# Changing a minibinder against a universal stress protein

The starting design was a 79-residue minibinder aimed at a universal stress protein from Spirochaetota.

Target: MKRFMKKILIPIDGSESSKKGLEMGLSIAESAGASVTVLEVIEEFGPLPGYYEAPPANVNRVKWVSEQRFEKVHDPLDKTKVKWDRRVEEGYAAETIVRIAEEGKYDLIVIGSRGMNFLGRFLLGSVSDRVVHHAPCSVLVVR

Starting binder: MDDYDDLTIEELAEKILAIRRSGKVTEAQNRERIALLTLVLEKRAENGLKPLALEIKSGPGEYTEEEIDRFEAWLRSGR

Modelled complex:
Amino acid sequence: MKRFMKKILIPIDGSESSKKGLEMGLSIAESAGASVTVLEVIEEFGPLPGYYEAPPANVNRVKWVSEQRFEKVHDPLDKTKVKWDRRVEEGYAAETIVRIAEEGKYDLIVIGSRGMNFLGRFLLGSVSDRVVHHAPCSVLVVR
Amino acid sequence: MDDYDDLTIEELAEKILAIRRSGKVTEAQNRERIALLTLVLEKRAENGLKPLALEIKSGPGEYTEEEIDRFEAWLRSGR
């Protein structure tokens, strides 16, 4: 069918908030007949305390962190009939999300309102706030 | 359901608000509001309206008056 919303970008970080964002984004994609890109941005500072073990020797850090985060949120993807792909990027989260949304001509960003456990509350909203202010498309902030 | 495609953004928004104001939102009503929201987003893109941000709860449940008012304000700002 002819639709204006064709590509949806869903950033994840392994948190419950990002899983809720993924679930909502998949529901919208199903309704719209859109495809989804599940985006993970790995920061230069390494994994947050309590969520990640140090990688084994000779294991790429970005790949290790990505697998740890993805394991926490992948269940909705296992069950969906929505067409989706996975993308992993290294960099500053908000800046990378906005760049990818612009370059890929995404029609919607669906992002969790909180990215962290109880200790990461101060980080909550900073990525989503910057995405909201700079995004080239509409943004749903899911809580 | 096909009738929703003929509705204006304002009419779709009113249906979403009616679901939220009915009290507790059931699973069926939650699916309906997601479909309605999807159509709002489609029509905004079709009409070339400015990108907007919306904060939304992920599932069924009760919504406060403040949450409802914020959603209504968001819909009006996207005209």
């Amino acid at each position: 069918m002819k639709r204006f919303m064709k590509k949806i970008l869903i950033p994840i970080d392994g948190s419950e908030s990002s899983k809720k964002g993924l679930e909502m984004g998949l529901s919208i994609a199903e309704s719209a007949g859109a495809s989804v890109t599940v985006l993970e941005v790995i920061e230069e500072f390494g994994p947050l305390p309590g969520y990640y073990e140090a990688p084994p020797a000779n294991v790429n850090r970005v790949k290790w962190v990505s697998e740890q985060r993805f394991e926490k949120v992948h269940d909705p993807l296992d069950k969906t009939k929505v067409k989706w792909d996975r993308r992993v990027e290294e960099g500053y989260a908000a800046e990378t999300i906005v760049r990818i949304a612009e370059e890929g001509k995404y029609d919607l960003i669906v992002i969790g309102s909180r990215g962290m456990n109880f200790l990461g509350r101060f980080l909550l909203g900073s990525v989503s706030d910057r995405v909201v202010h700079h995004a080239p498309c509409s943004v749903l902030v899911v809580r | 359901m096909d009738d929703y495609d003929d509705l204006t953004i304002e009419e779709l928004a009113e249906k979403i608000l009616a679901i939220r104001r009915s009290g507790k939102v059931t699973e069926a009503q939650n699916r309906e509001r997601i479909a309605l929201l999807t159509l709002v987003l489609e029509k905004r893109a079709e009409n070339g309206l400015k990108p907007l941000a919306l904060e939304i709860k992920s599932g069924p449940g009760e919504y406060t008056e403040e949450e409802i008012d914020r959603f209504e304000a968001w819909l009006r700002s996207g005209r």

The binder's strand, residues 52 to 57, paired with the target's last strand through backbone hydrogen bonds to Val139, Val141 and Arg143. Its second helix lay across a largely hydrophobic target surface including Phe4, Met5, Met24, Ile28, Leu108 and Leu140.

Every structure and outcome here was computed, and none was measured. Each variant was made from the incumbent, the best design so far, and compared with it. Changed residues are always the binder's, and the partners they touch are the target's.

## 1. Position 54

Leucine 54, in the strand, was changed to glutamate. It had packed against Leu140 while its backbone bonded to Val139 and Val141. Predicted affinity fell sharply, and no reliable binding pose emerged. Burying a carboxylate beside a hydrophobic side chain was probably too costly.

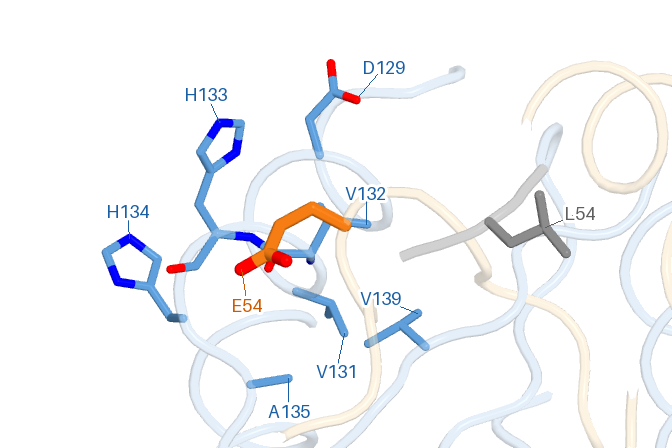
Leucine 54 to glutamate, overlaid on the earlier pose near Val132 and Val139, with the old side chain gray, the new one orange and target residues blue. Only one of the repeated predictions is pictured each time, with dashes for its possible hydrogen bonds; the discussion ignores those that don't recur across predictions.

## 2. Positions 42 and 54

Glutamate 42 became glutamine, and leucine 54 became proline. The helix's Glu42 had rested on Met5 and hydrogen-bonded to the backbone of Phe4 and Met5. The variant ranked far lower, and could not be placed with confidence. Proline, which lacks the amide hydrogen needed for strand pairing, was the likelier cause, though neither change was tested alone.

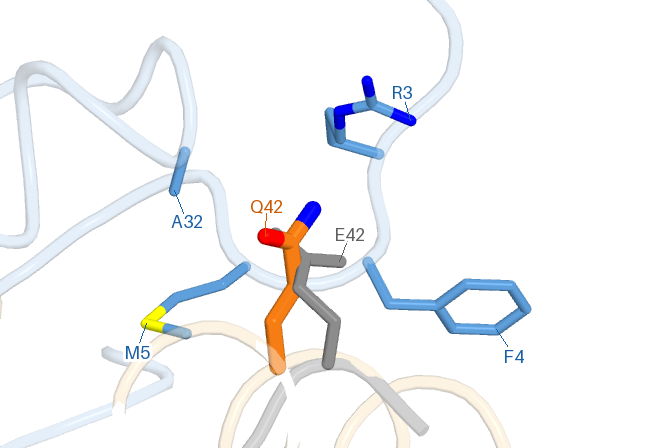
Glutamate 42 to glutamine, overlaid on the earlier pose near Phe4 and Met5.

## 3. Position 33

Arginine 33, a helix residue that only grazed Met24, was changed to phenylalanine. Predicted affinity rose, making this the incumbent. Phe33 found no consistent partner, and binder Glu42 lost its bond to the Met5 backbone, so the contacts did not explain the gain.

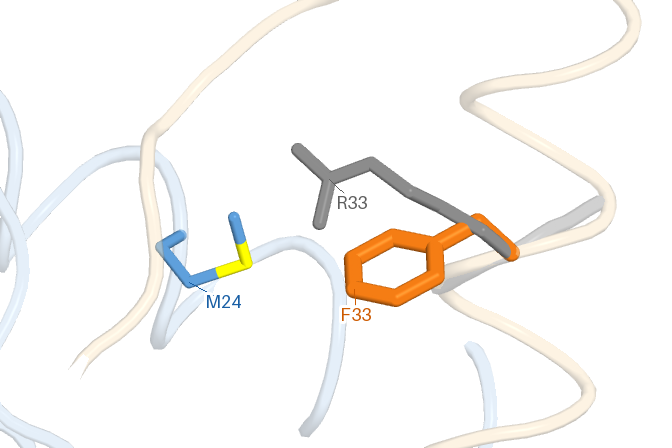
Arginine 33 to phenylalanine, with target Met24.

## 4. Positions 42 and 54

Glutamate 42, lying against Met5, became arginine, and leucine 54, against Leu140, became aspartate. The variant was far inferior by the score and had no dependable pose. As in variant 1, an acid at 54 may have been enough, though reversing the charge at 42 could have contributed.

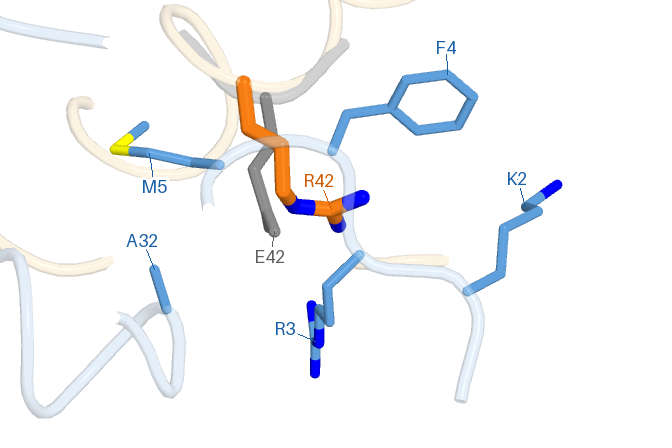
Glutamate 42 to arginine, overlaid on the earlier pose near Arg3, Phe4 and Met5.

## 5. Positions 41 and 77

Leucine 41, packed against Met5 and Leu108, became isoleucine. Serine 77, in the third helix and clear of the target, became glutamate. The variant ranked higher and became the incumbent.

Ile41 kept both partners and added Leu140, while Glu77 stayed clear. In the binder, Leu37 also reached Leu140 and Glu42 regained its Met5 bond, though Thr38 left Ser31 and Ala32. Fuller hydrophobic packing may have helped, but the two changes were not separated.

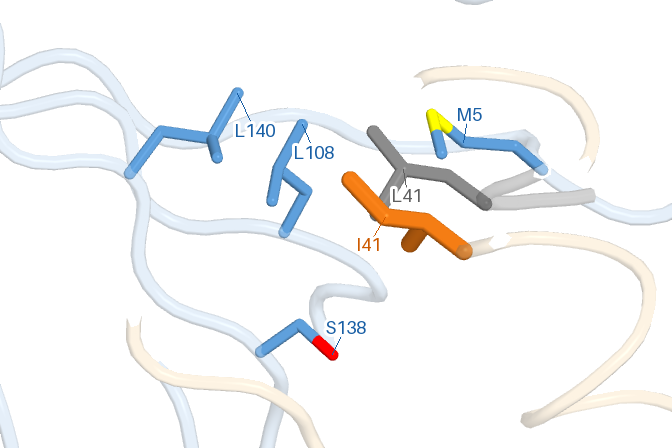
Leucine 41 to isoleucine, with target Met5, Leu108 and Leu140.

## 6. Positions 41 and 56

Isoleucine 41 returned to leucine, and isoleucine 56 became methionine. Ile41 had touched Met5, Leu108 and Leu140; the strand's Ile56 had touched Met24 and Val142. Predicted affinity fell.

Met56 kept its backbone bonds but traded Val142 for Leu140, which binder Leu41 and Leu37 no longer reached. The rearranged packing may have fitted this version of the binder less well.

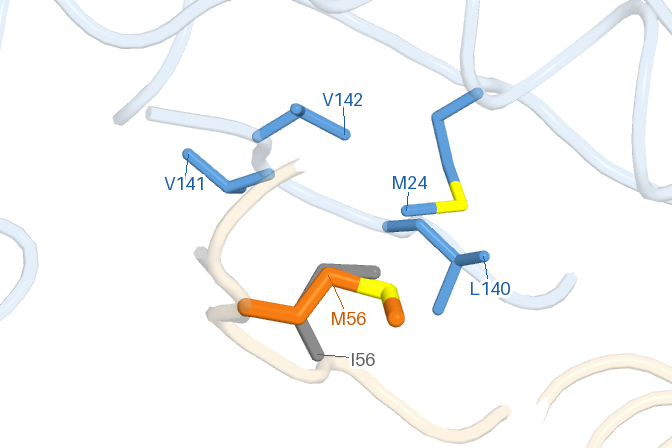
Isoleucine 56 to methionine, with target Met24, Leu140 and Val142.

## 7. Positions 1 and 55

Methionine 1, which had no stable contact, became arginine. Glutamate 55, which packed against Val141 and formed a salt bridge with Arg143, became glutamine. This variant ranked lower.

Arg1 remained uninvolved, while Gln55 left Arg143 and lay against Phe122, Leu124 and Val141. Losing the charge pair was the most plausible cost.

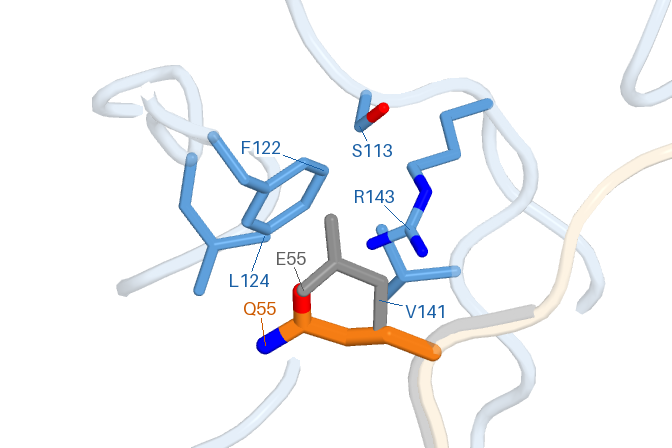
Glutamate 55 to glutamine, with target Phe122, Leu124, Val141 and Arg143.

## 8. Positions 45 and 58

Alanine 45, on the helix beside Phe4, became isoleucine. Serine 58, just past the strand, became alanine; it had touched Lys20 and bonded to the Arg143 backbone. Superior by the score, this variant took over as incumbent.

Ile45 reached both Phe4 and Met5, and Ala58 preserved the serine's contacts. Binder Thr38 regained Ser31 and Ala32, while Glu42 lost a salt bridge to Arg3. The larger side chain at 45 probably covered the hydrophobic patch better, although it was not tested alone.

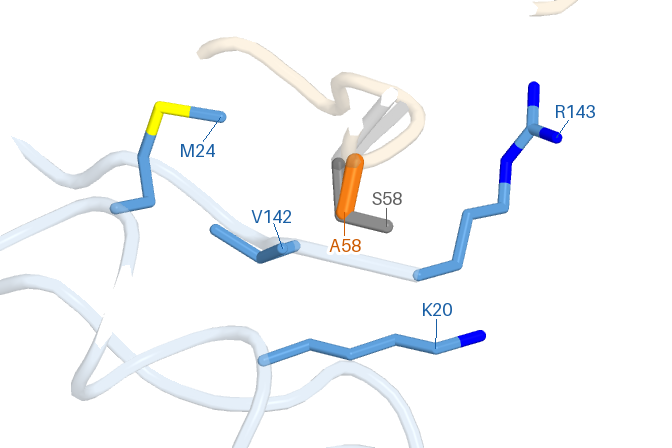
Serine 58 to alanine, with target Lys20 and Arg143.

## 9. Positions 54 and 57

Leucine 54, against Leu140, became valine, and lysine 57, uncomfortably near the positive Arg143, became glutamate. Predicted affinity dropped.

Glu57 formed a salt bridge with Arg143, but the shorter Val54 lost Leu140, and binder Ala58 lost its backbone bond. These losses apparently outweighed the new charge pair.

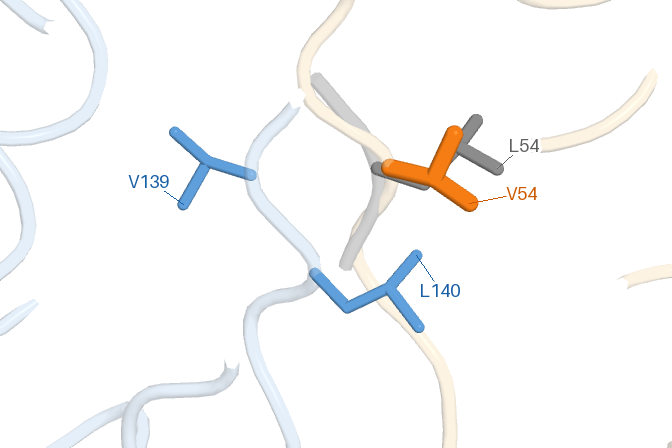
Leucine 54 to valine, with target Val139 and Leu140.

## 10. Positions 41 and 45

Isoleucine 41 went back to leucine, and isoleucine 45, which covered Phe4 and Met5, went back to alanine. The result was inferior by the score. Leu41 retained Met5, Leu108 and Leu140, whereas Ala45 touched only Phe4, again suggesting that bulk at 45 was useful.

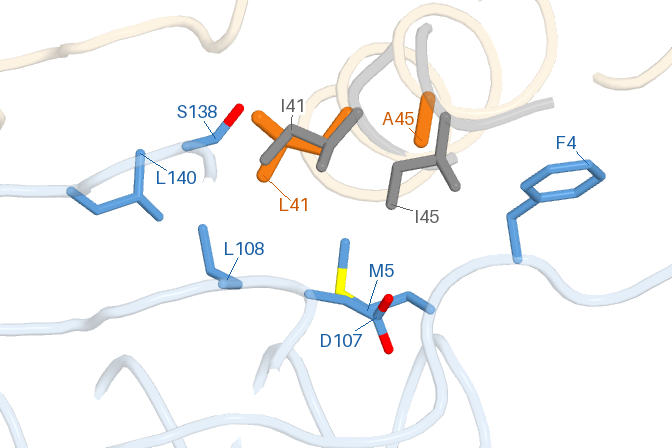
Isoleucine 41 to leucine and isoleucine 45 to alanine, with target Phe4, Met5, Leu108 and Leu140.

## 11. Positions 54, 56 and 68

Leucine 54 became valine, isoleucine 56 became methionine, and isoleucine 68 became valine. The first had touched Leu140, the second Met24 and Val142, and the third, in the last helix, had no steady partner. The variant ranked lower.

Val54 held on to Leu140 this time, and Met56 again exchanged Val142 for Leu140. Valine may have filled the space less fully than leucine, but the contacts gave no clear cause.

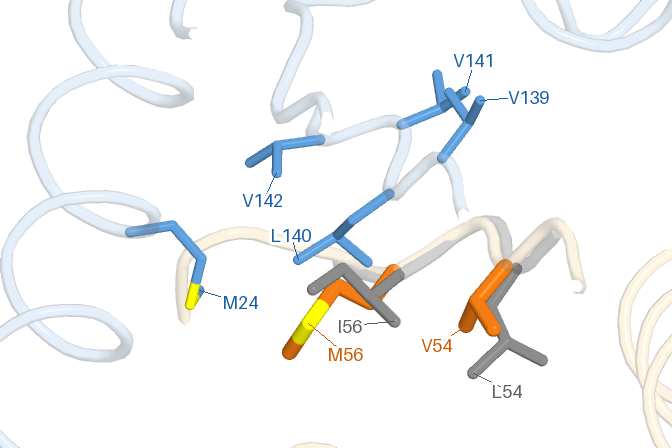
Isoleucine 56 to methionine and leucine 54 to valine, with target Met24, Leu140 and Val142.

## 12. Positions 41, 51 and 52

Isoleucine 41 became valine, proline 51 became alanine, and leucine 52 became isoleucine. Ile41 had met Met5, Leu108 and Leu140, the loop's Pro51 had rested on Cys137 and Ser138, and Leu52 had made backbone bonds to Ser138 and Val139. Predicted affinity fell.

The pose shifted: Val41 lost its partners, Ala51 and Ile52 merely brushed Val139, and binder Leu54 lost its bond to Val139. Trimming the side chains at 41 and 51 may have loosened this end of the strand pairing.

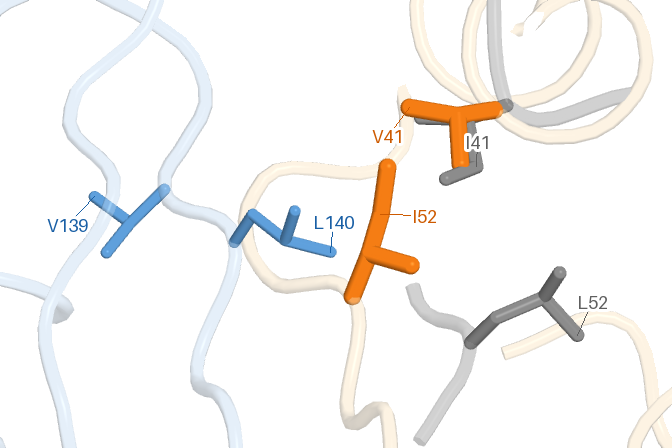
Isoleucine 41 to valine and leucine 52 to isoleucine, with the old binder overlaid on the new pose near Val139 and Leu140.

## 13. Positions 46 and 58

Glutamate 46, on the helix against Phe4, became valine. Alanine 58, touching Lys20 and bonded to the Arg143 backbone, became glutamine. The variant ranked far lower.

Val46 kept Phe4, but binder Ile45 lost both Phe4 and Met5. Gln58 gained Met24 and a hydrogen bond to Glu23 while giving up its backbone bond. Both ends of the interface were disturbed, so either change could have been responsible.

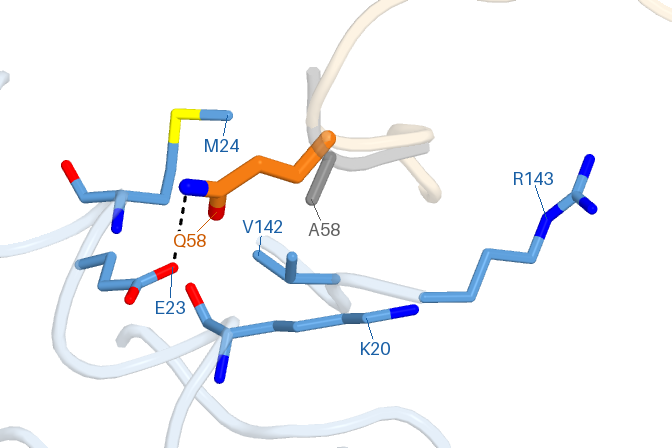
Alanine 58 to glutamine, with target Lys20, Glu23, Met24 and Arg143.

## 14. Positions 41, 56 and 68

Isoleucine 41 became leucine, isoleucine 56 became methionine, and isoleucine 68 became valine. Ile41 had contacted Met5, Leu108 and Leu140, Ile56 had contacted Met24 and Val142, and Ile68 had no regular partner. Predicted affinity rose, and this became the incumbent.

Leu41 gave up Leu140, which Met56 picked up in place of Val142; Val68 stayed off the target. Binder Lys57's charge moved away from Arg143, though binder Glu67 lost its salt bridge there. The same changes at 41 and 56 had ranked lower in variant 6, so their value apparently depended on Val68, Ile45 or Ala58.

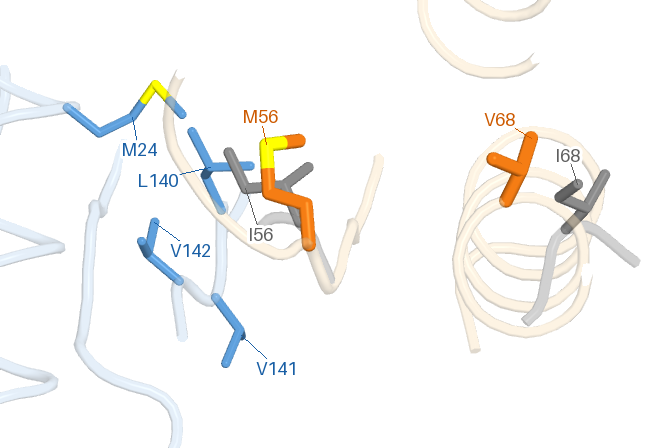
Isoleucine 56 to methionine and isoleucine 68 to valine, with target Met24, Leu140 and Val142.

## 15. Position 57

Lysine 57, lying along Arg143, was changed to tyrosine. The variant was far inferior by the score. Tyr57 still packed against Arg143 and even added a hydrogen bond to it, leaving the drop unexplained by the contacts.

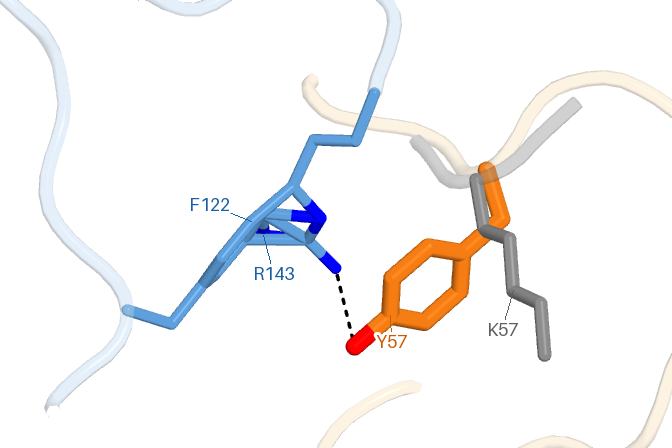
Lysine 57 to tyrosine, with target Phe122 and Arg143.

## 16. Position 41

Leucine 41, against Met5 and Leu108, was changed to aspartate. Predicted affinity fell steeply, and no trustworthy pose was found. This hydrophobic patch probably offered nothing to compensate for stripping water from a charge.

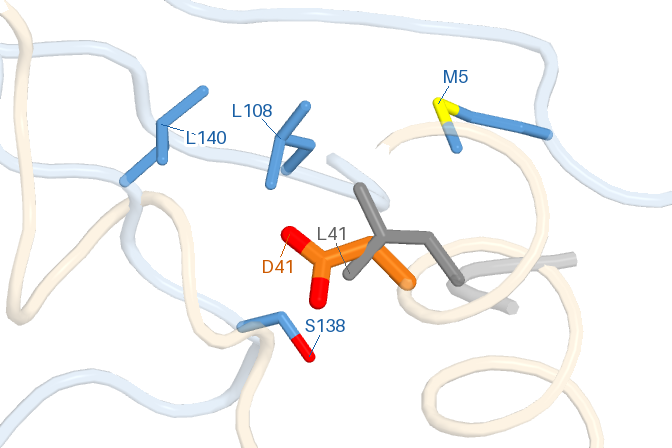
Leucine 41 to aspartate, overlaid on the earlier pose near Met5, Leu108 and Leu140.

## 17. Position 34

Isoleucine 34, on the helix against Met24, Ser27 and Ile28, was changed to leucine. The variant ranked lower. Leu34 touched only Met24, suggesting that isoleucine's branching near the backbone fitted the target's helix better.

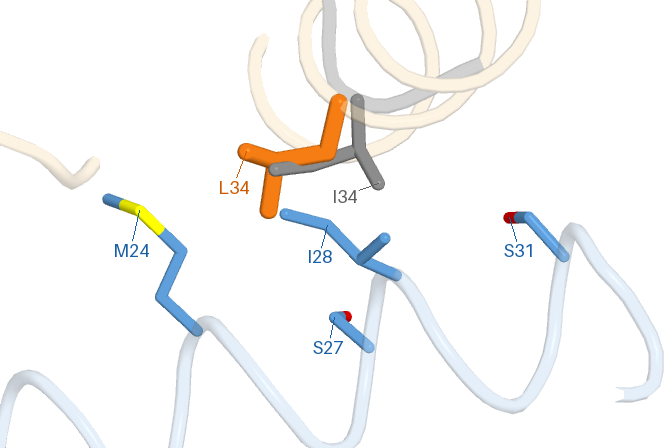
Isoleucine 34 to leucine, with target Met24, Ser27 and Ile28.

## What the target favors

Variant 14 was the best design, ranking far above the start with a confidently predicted interface. It carried forward Phe33, Ile45, Met56, Ala58, Val68 and Glu77, with position 41 back at leucine.

Final binder: MDDYDDLTIEELAEKILAIRRSGKVTEAQNREFIALLTLVLEKRIENGLKPLALEMKAGPGEYTEEEVDRFEAWLREGR

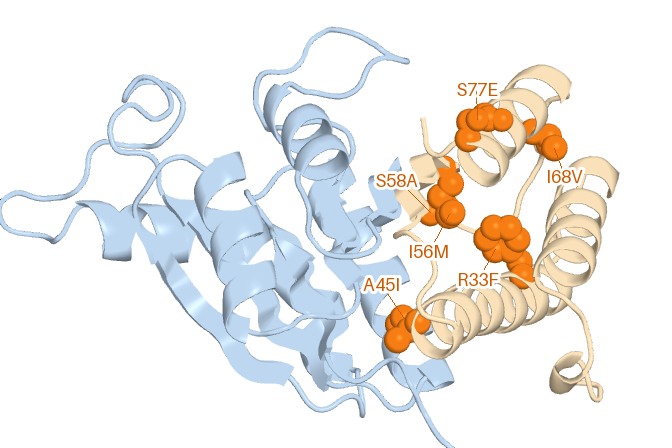
The final complex, with the target pale blue, the binder pale orange and side chains that differ from the start as orange spheres.

The predictions favored a binder whose strand paired with target Val139 to Arg143 while its helix covered the neighboring hydrophobic surface. On the strand, they favored leucine at 54 against Leu140, glutamate at 55 beside Arg143 and, depending on context, methionine or isoleucine at 56 against Met24, followed by a small residue at 58. On the helix, they favored isoleucine at 34 against Met24 and Ile28, leucine or isoleucine at 41 against Met5 and Leu108, and isoleucine at 45 over Phe4 and Met5.

They disfavored acids at 41 or 54 and tyrosine at 57. Variants with proline at 54, or valine at 41 or 54, also ranked lower, though always with other changes present. A new hydrogen bond or salt bridge did not make up for lost packing or strand pairing in these predictions.